# Mutating an antibody Fv against a NIPSNAP family protein

The target was a NIPSNAP family protein from an Alphaproteobacteria bacterium.

Target sequence: MLYELRTYNAAPGKIDALNARFRDHTCDLFAKHGIGVAGFWINRADPNQLIYICTFQDAAQMESAWATFRDDPDWQKAKGESERDGPLVSSIESVVMDPTDYSTMA

Starting Fv: VH: EVQLVESGGGLVKPGGSLKLSCTASGFTFSKYIMSWVRQTPEKRLEWVAFIFPDGDLIYYPDTVKGRFTISRDNAENTLYLQMSSLKSEDTAIYYCARQGKSTMDYWGLGTTLTVSS VL: DIQMTQSPSSLSASLGGRVTITCKASQDIVYDLAWYQHKPGKGPRLLIHYASRLQPGIPSRFSGSGSGRDYSFSISNLEPEDVATYYCLQDLQGYSFGAGTKLELK

The two are predicted to dock like this:
């Protein structure tokens, strides 16, 4: 099992629109493309920061899943429509992680 | 075979206007996002515009916004770029490109715009 | 805007040799990186998308790798038809091209 920590810094004033896109479009598209999710959180100290953890079988499946997600016309339309007035996200950070043998997440 | 053929380039004075065309064949044009990209004399590639299949989502960089208009005619398999208020820095080879599954996967040969006094 | 710094601006190598070109993004682009070949009088040719995925019909002597902000492109067993200018493109947010690398033989 492979994990990916993703940190999104929303563009100014865009955190509600970013959450709406995840709620209304992105989560279903993740499931369609085999991108598992352990959870979504807002940083309590910086409410503009959305943090989530994805789960994958291995590195090859992770690469394939992101590639097919990125190329999905339904995703391209959802992204385009939500960003008519500019991007929702200022930056994205990604850390790919292996679980430790004492982790409660399998 | 996918083919994209640009036309309409030429020599224009600053402040002038010109309309580029791109005729598509070998694929279902109405299903694809289409783009214009230009190559400057310094050999830099710069994205200029793109348009969604039904024409309802259109994007420009700030450098051309308000001066350039991308449009499409899906019945004629043709992409257009109407350019106005042309500046010397708009001098470039303009390419028509199709957006495939990942990114721009097929490009035409280009048509040259020169903006000069 | 995401800026792409491509290195080197030009290079020269022998037939049968190997070359490597790099692109550094101004922020994490999460594998949204393509490589193009461009020859005078022709349109750019897509070689690699999603950092490492080879386009159909492109020889396996072309390869790409990288993550985060740092991406590499390599050509092995250089052939005369590889003389061209090569560009990276990020498409995570808008489109930004690297400045290009001119490859010459000998």
């Amino acid at each position: 099992m492979l994990y990916e920590l993703r940190t999104y810094n929303a563009a100014p004033g865009k955190i509600d629109a970013l959450n709406a896109r995840f709620r209304d479009h992105t989560c279903d598209l993740f499931a369609k493309h085999g991108i598992g999710v352990a959870g979504f959180w807002i940083n309590r100290a910086d409410p503009n920061q959305l943090i989530y953890i994805c789960t994958f079988q291995d590195a090859a499946q992770m690469e394939s899943a992101w590639a097919t997600f990125r190329d999905d016309p339904d995703w391209q339309k959802a992204k385009g429509e939500s960003e008519r007035d500019g991007p929702l996200v200022s930056s994205i950070e990604s850390v790919v992680m292996d679980p430790t043998d004492y982790s409660t997440m399998a | 075979e996918v083919q994209l053929v640009e036309s309409g380039g030429g020599l224009v004075k600053p402040g002038g206007s010109l309309k580029l065309s791109c005729t598509a064949s070998g694929f279902t044009f109405s299903k694809y996002i289409m783009s214009w990209v230009r190559q400057t004399p310094e050999k830099r590639l710069e994205w200029v515009a793109f348009i969604f299949p039904d024409g309802d989502l259109i994007y420009y960089p700030d450098t051309v916004k308000g001066r350039f208009t991308i449009s499409r005619d899906n019945a004629e398999n043709t992409l257009y770029l109407q350019m106005s208020s042309l500046k010397s820095e708009d001098t470039a080879i303009y390419y028509c490109a199709r957006q495939g599954k990942s990114t721009m996967d097929y490009w035409g040969l280009g048509t040259t715009l020169t903006v000069s006094s | 805007d995401i800026q792409m710094t491509q290195s080197p601006s030009s290079l020269s190598a022998s037939l049968g040799g190997r070359v490597t070109i790099t692109c550094k993004a101004s922020q994490d682009i999460v594998y949204d990186l393509a490589w193009y070949q461009h020859k005078p009088g022709k349109g750019p040719r897509l070689l690699i998308h999603y950092a490492s995925r080879l386009q159909p019909g492109i020889p396996s002597r072309f390869s790409g790798s990288g993550s985060g902000r740092d991406y590499s492109f390599s050509i092995s067993n250089l052939e005369p038809e590889d003389v061209a200018t090569y560009y990276c493109l990020q498409d995570l947010q808008g489109y930004s091209f690297g400045a290009g690398t001119k490859l010459e033989l000998k």

The site spanned a helical surface from Glu63 to Glu83, a loop containing Arg84 and Pro87, and a strand running through Ser90 to Ser94. Numbering is sequential along each chain, and binder residues are labelled VH or VL. All structures and mutation effects were predicted by computation, and none was measured. Each step was built on, and compared with, the working design, the best up to that point.

## Step 1: VL D28A

VL Asp28, in CDR-L1, hydrogen-bonded to the backbone of target Ser94. The variant's predicted grip on the target loosened sharply, and the mutation was dropped. No reliable binding pose emerged. Alanine's side chain cannot hydrogen-bond, so the change may have removed an anchor on the strand.

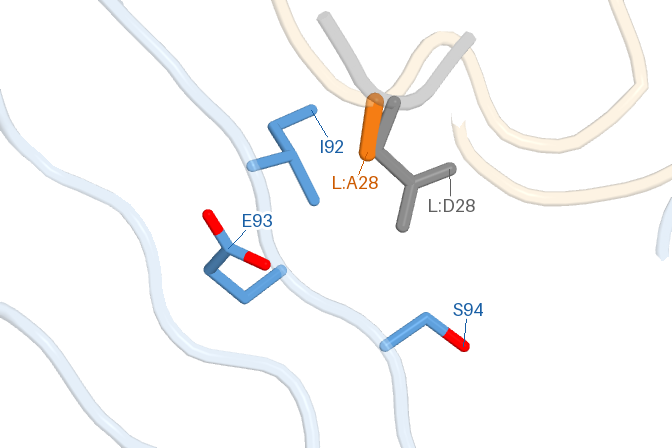
VL D28A near target Ile92, Glu93 and Ser94, with the old side chain gray, the new one orange and target residues blue. Here and below, any dashes link polar atoms that lie close in one sampled model; some don't hold up in repeat predictions, and the text doesn't count them.

## Step 2: VL Y31D/R53K/Q93N

VL Tyr31 grazed target Met62 and Val96, VL Arg53 rested on target Ala67, and VL Gln93 hydrogen-bonded to the backbone of target Val89. Predicted binding strength shrank, and the set was discarded.

VL Asp31 made no stable contact, VL Lys53 only brushed target Glu63, and the shorter VL Asn93 lay against target Pro87. The hydrogen bond from VH Asp56 to target Arg84 also disappeared, as did VL Val30's packing on target Ile92. No single mutation could be blamed.

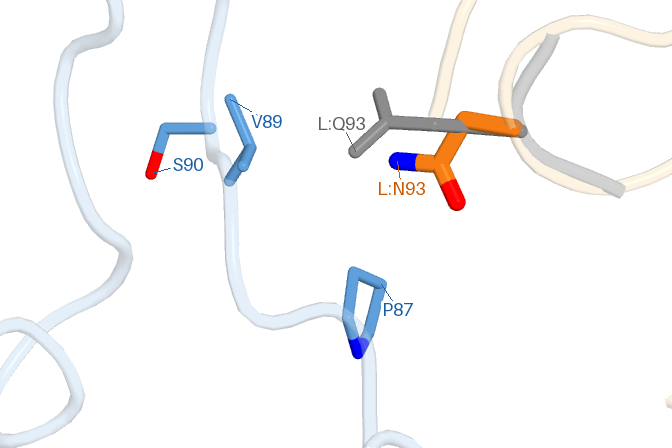
VL Q93N with target Pro87, Val89 and Ser90.

## Step 3: VH I33R/K101H/S102A

VH Ile33, in CDR-H1, lightly touched target Gln76. In CDR-H3, VH Lys101 packed against target Asp71, which VH Ser102 only skimmed. The computed verdict was a large improvement in binding, and this became the working design.

VH Arg33 now packed against and hydrogen-bonded to target Gln76. VH His101 added a hydrogen bond to target Asp71, and VH Ala102 made a backbone hydrogen bond to the same residue. Better pairing with these polar helix residues probably helped, although the contributions were not separated.

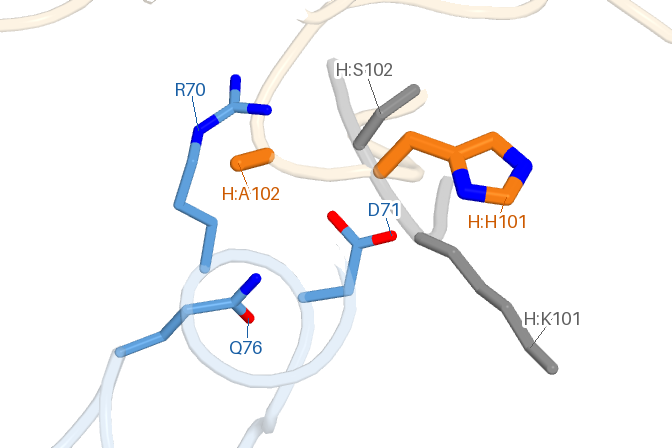
VH K101H/S102A with target Arg70, Asp71 and Gln76.

## Step 4: VH F52E and VL D28H/R53Y

VH Phe52, in CDR-H2, lay against target Gln76 and Lys77. VL Asp28 contacted target Glu93 and the Ser94 backbone, and VL Arg53 sat on target Ala67. The variant was predicted to bind far less avidly than the working design and was set aside. It could not be placed with confidence. Losing an aromatic packing surface and the strand anchor together could account for this.

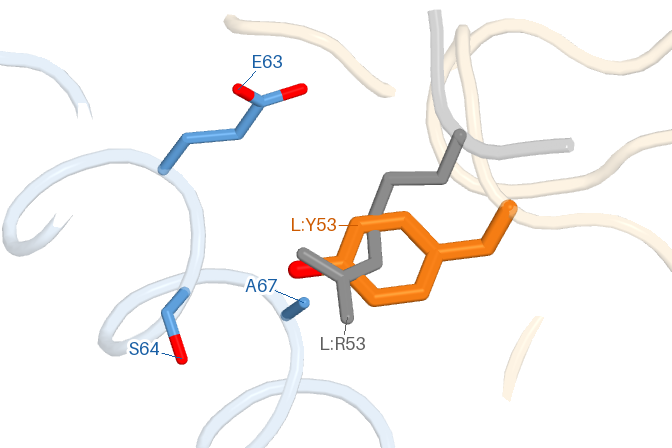
VL R53Y with target Glu63, Ser64 and Ala67.

## Step 5: VH D54E

VH Asp54, in CDR-H2, formed a salt bridge with target Lys77. The modelled grip tightened, and the mutation was carried forward.

VH Glu54 kept the bridge, while a hydrogen bond from VL Ser52 to target Glu63 was lost. The extra methylene may have let the carboxylate meet the lysine more comfortably, but the contacts alone did not explain the gain.

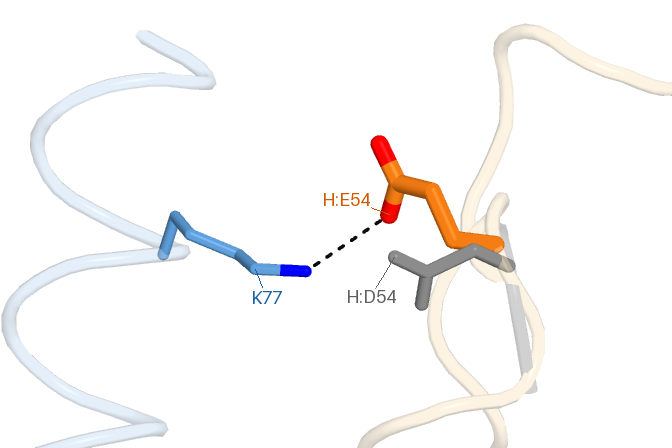
VH D54E with target Lys77.

## Step 6: VL L92D

VL Leu92, in CDR-L3, made only glancing contact with target Lys79 and Ile92. Computed binding strength fell steeply, so the leucine stayed.

VL Asp92 still brushed target Ile92, and VL Arg53 came off target Ala67. These small shifts hardly explained so large a loss. A charge beside a hydrophobic side chain may have been costly, or the leucine may have supported its own loop.

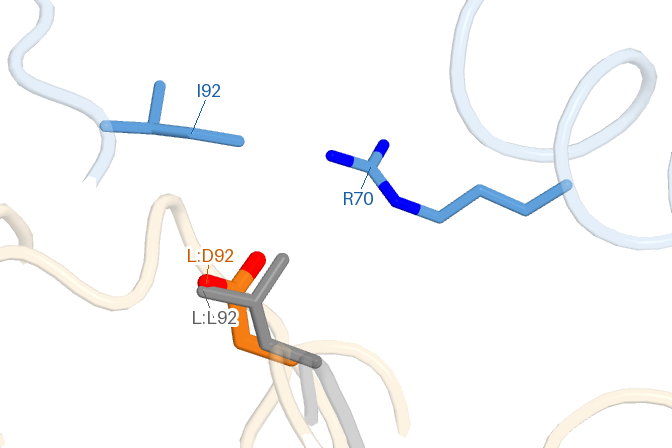
VL L92D with target Arg70 and Ile92.

## Step 7: VL Y50W

VL Tyr50, in CDR-L2, packed across target Glu63, Trp66, Ala67 and Arg70. The prediction was impaired binding, and the mutation was not kept.

VL Trp50 retained those contacts except for target Ala67. VL Val30 gained packing on target Ser94, but VL Arg53 left target Ala67, VL Asp32 stopped packing on target Arg70, and VH Ala102 lost its hydrogen bond. The larger ring probably fitted the helix less well and disturbed its neighbours.

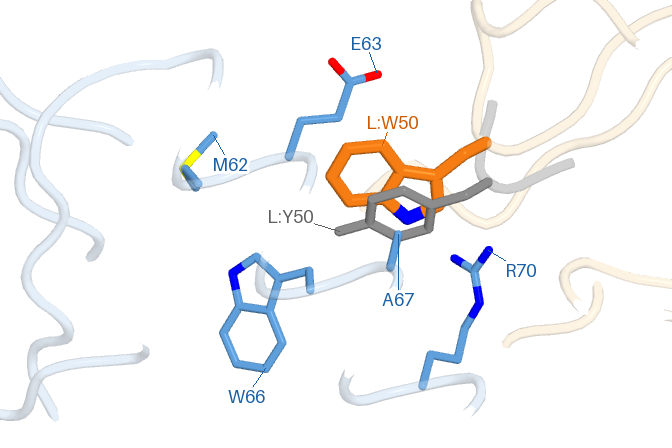
VL Y50W with target Met62, Glu63, Trp66, Ala67 and Arg70.

## Step 8: VL R53Y

By now VL Arg53, in CDR-L2, packed on target Glu63 and Ala67 and formed a salt bridge with the glutamate. The variant was expected to bind less avidly, and the arginine was retained.

VL Tyr53 kept the packing and hydrogen-bonded to the backbone of target Glu63 and Ser64. These neutral bonds apparently did not make up for the lost charge pair.

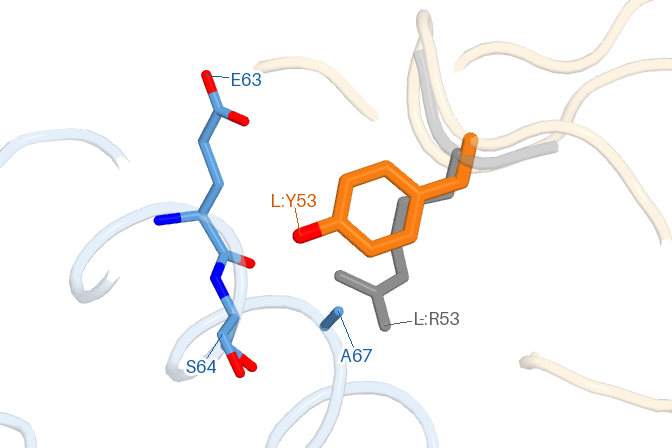
VL R53Y with target Glu63, Ser64 and Ala67.

## Step 9: VH F52Y/L57E and VL Y50V

VH Phe52 contacted target Gln76 and Lys77, while VH Leu57, also in CDR-H2, covered target Lys77, Gly80, Glu81 and Arg84. VL Tyr50 lay along the helix from target Glu63 to Arg70. The predicted hold on the target weakened greatly, and the set was dropped.

No dependable pose was found. Valine offers much less surface than tyrosine, and a glutamate could be repelled by target Glu81, but neither explanation was isolated.

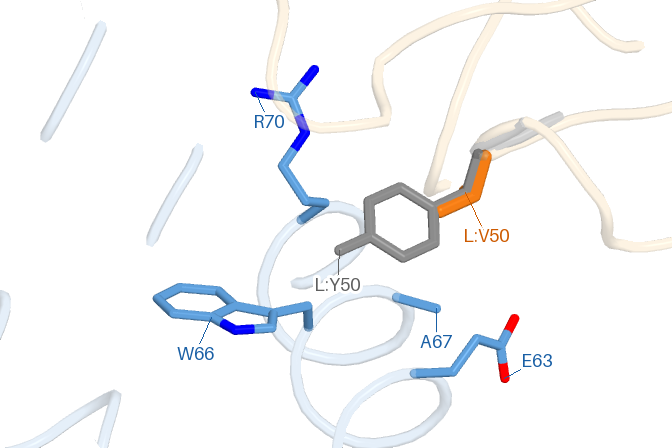
VL Y50V, overlaid on the earlier design's pose, with target Glu63, Trp66, Ala67 and Arg70.

## Step 10: VL R53N

VL Arg53 still bridged to target Glu63 and rested on target Ala67. Modelled binding strength declined, leaving the working design unchanged.

VL Asn53 hydrogen-bonded to target Glu63 but lost the packing. VL Tyr50 also left target Trp66, VL Asp91 lost its salt bridge to target Arg70, and VH Ala102 lost its hydrogen bond. Together with the tyrosine result, this suggested that the position benefited from arginine's combination of reach and charge.

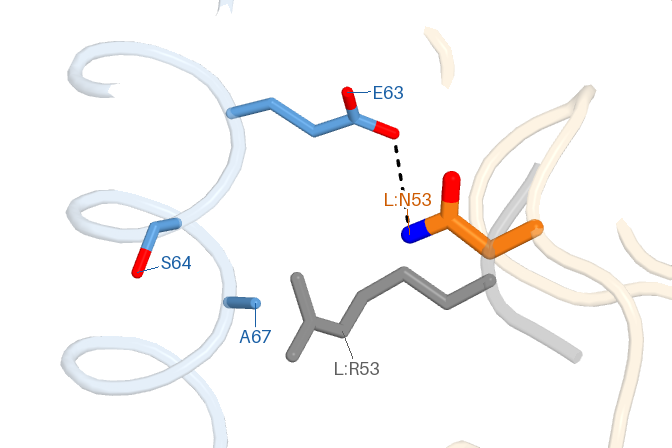
VL R53N with target Glu63, Ser64 and Ala67.

## Step 11: VL Y31R

VL Tyr31, in CDR-L1, sat at the rim, just touching target Met62 and Val96. Binding was predicted to improve, and the variant became the working design.

VL Arg31 only grazed target Glu63. VH His101 gained a backbone hydrogen bond to target Arg70, while VH Ala102 and VL Gln93 lost their hydrogen bonds to the target. The contacts gave no clear explanation. Attraction to the nearby glutamate was plausible, and consistent with the decline when aspartate occupied this position in step 2.

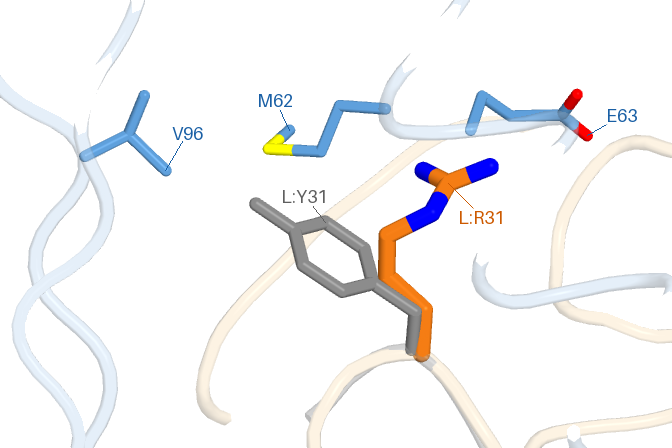
VL Y31R with target Met62, Glu63 and Val96.

## Step 12: VH D56W

VH Asp56, in CDR-H2, formed a salt bridge with target Lys77 and a backbone hydrogen bond with target Arg84. The variant was predicted to bind much less avidly and was discarded.

VH Trp56 packed on target Lys77 and Glu81 but made neither polar link. VH Glu54 and VH Leu57 also lost their hold on the lysine, and VH His101 lost its bond to target Arg70. New links from VL Arg31 and VL Ser52 to target Glu63 did not compensate. The bulky, neutral ring seemed to break up the network around the lysine.

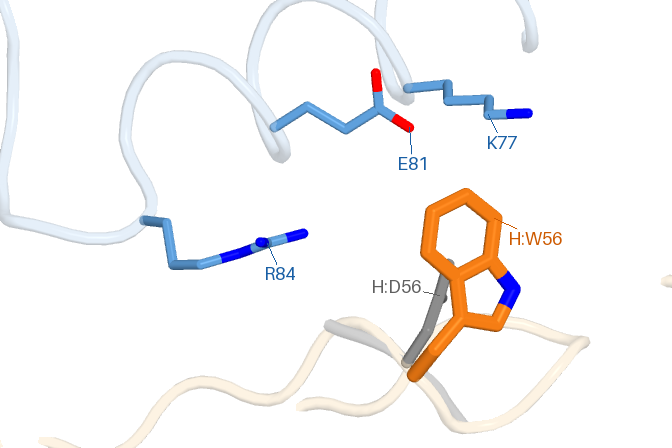
VH D56W with target Lys77, Glu81 and Arg84.

## Step 13: VH F52L

VH Phe52 presented its ring to target Gln76 and Lys77. The computed grip slackened markedly, so the phenylalanine stayed.

VH Leu52 contacted target Gly80 and Glu81 instead. VH Ala102 gained packing on target Arg70, but VH Leu57 left target Lys77, and the backbone hydrogen bonds of VH Asp56 and VH His101 were lost. Hydrophobicity alone seemed insufficient here, and the flat ring probably helped to seat CDR-H2.

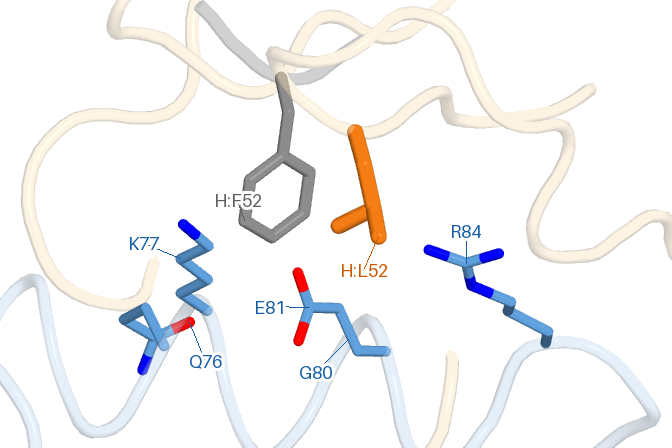
VH F52L with target Gln76, Lys77, Gly80, Glu81 and Arg84.

## Step 14: VH L57S/Y59V and VL Y50K

VH Leu57 spanned the surface from target Lys77 to Arg84, and VH Tyr59 packed on target Gly80 and hydrogen-bonded to its backbone. VL Tyr50 covered target Trp66 and its helical neighbours. Predicted binding strength dropped drastically, and none of the mutations was kept.

The pose was too uncertain to assign contacts. Smaller VH side chains would leave the glycine's surroundings less covered, and the lysine would sit near target Arg70. Either might have contributed.

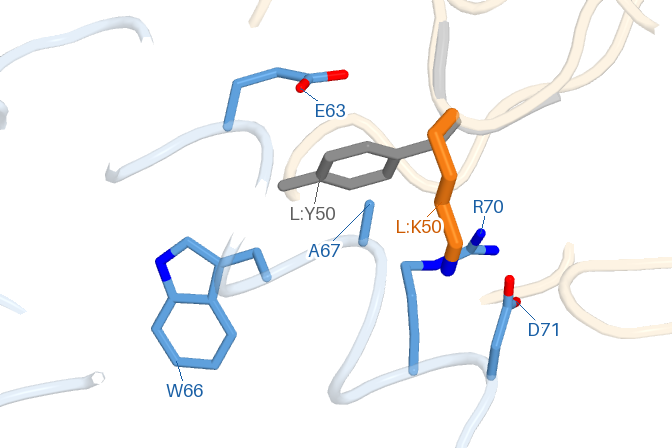
VL Y50K, superimposed on the earlier design's pose, with target Glu63, Trp66, Ala67, Arg70 and Asp71.

## Step 15: VH E54F and VL D32M/Y50F

VH Glu54 paired with target Lys77, VL Asp32 in CDR-L1 paired with target Arg70, and VL Tyr50 packed beside that arginine. The computed verdict was severely impaired binding, and the set was dropped.

No trustworthy pose was obtained. Removing salt bridges from both chains was a likely cause, so the result said little about the tyrosine's hydroxyl alone.

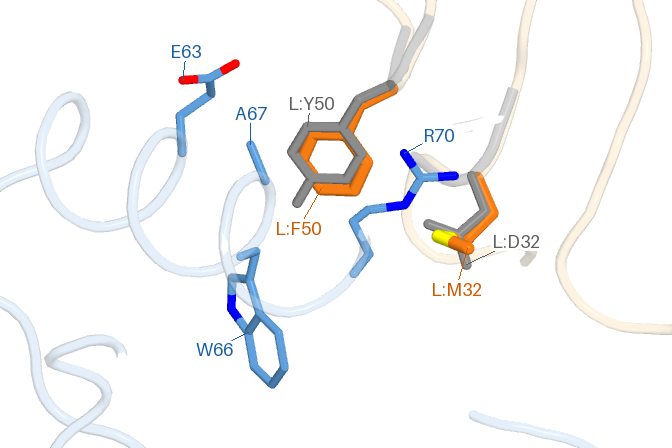
VL D32M/Y50F, placed on the earlier design's pose, with target Glu63, Trp66, Ala67 and Arg70.

## The final design

The best design came from step 11 and carried VH I33R/D54E/K101H/S102A and VL Y31R. It was predicted to bind far better than the starting Fv, with a confidently modelled interface.

Final Fv: VH: EVQLVESGGGLVKPGGSLKLSCTASGFTFSKYRMSWVRQTPEKRLEWVAFIFPEGDLIYYPDTVKGRFTISRDNAENTLYLQMSSLKSEDTAIYYCARQGHATMDYWGLGTTLTVSS VL: DIQMTQSPSSLSASLGGRVTITCKASQDIVRDLAWYQHKPGKGPRLLIHYASRLQPGIPSRFSGSGSGRDYSFSISNLEPEDVATYYCLQDLQGYSFGAGTKLELK

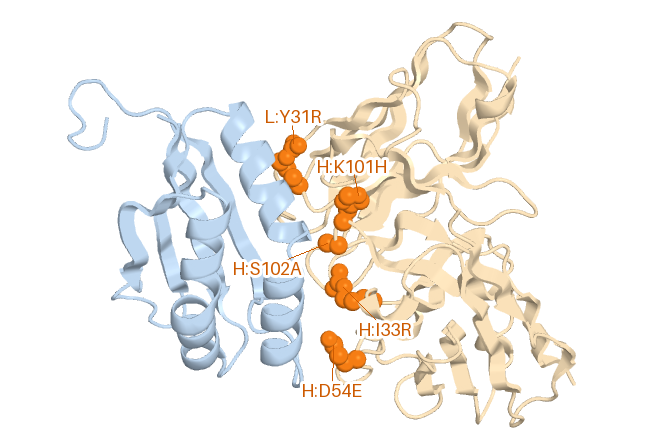
The final complex, with the target pale blue, the binder pale orange and side chains that differ from the start shown as orange spheres.

## What the target wanted from a binder

The predictions favored complementary charges along the helices. Target Lys77 was met by VH Glu54 and VH Asp56, target Arg70 by VL Asp32 and VL Asp91, and target Glu63 by VL Arg53, with VL Arg31 nearby. Hydrogen-bonding side chains at VH 33 and VH 101 suited target Gln76 and Asp71, although they were only tested as part of a set.

Packing appeared to depend on shape, with VH Phe52 preferred to leucine and VL Tyr50 to tryptophan. VH Leu57 and VH Tyr59 covered the area around target Gly80, but were never changed alone. On the strand, the predictions favored keeping VL Asp28 against the Ser94 backbone, flanked by VL Gln27 and VL Val30.

The changes to avoid were neutral replacements for the salt-bridging residues, alanine at VL 28, and aspartate at VL 92, where even a lightly touching leucine was predicted to matter.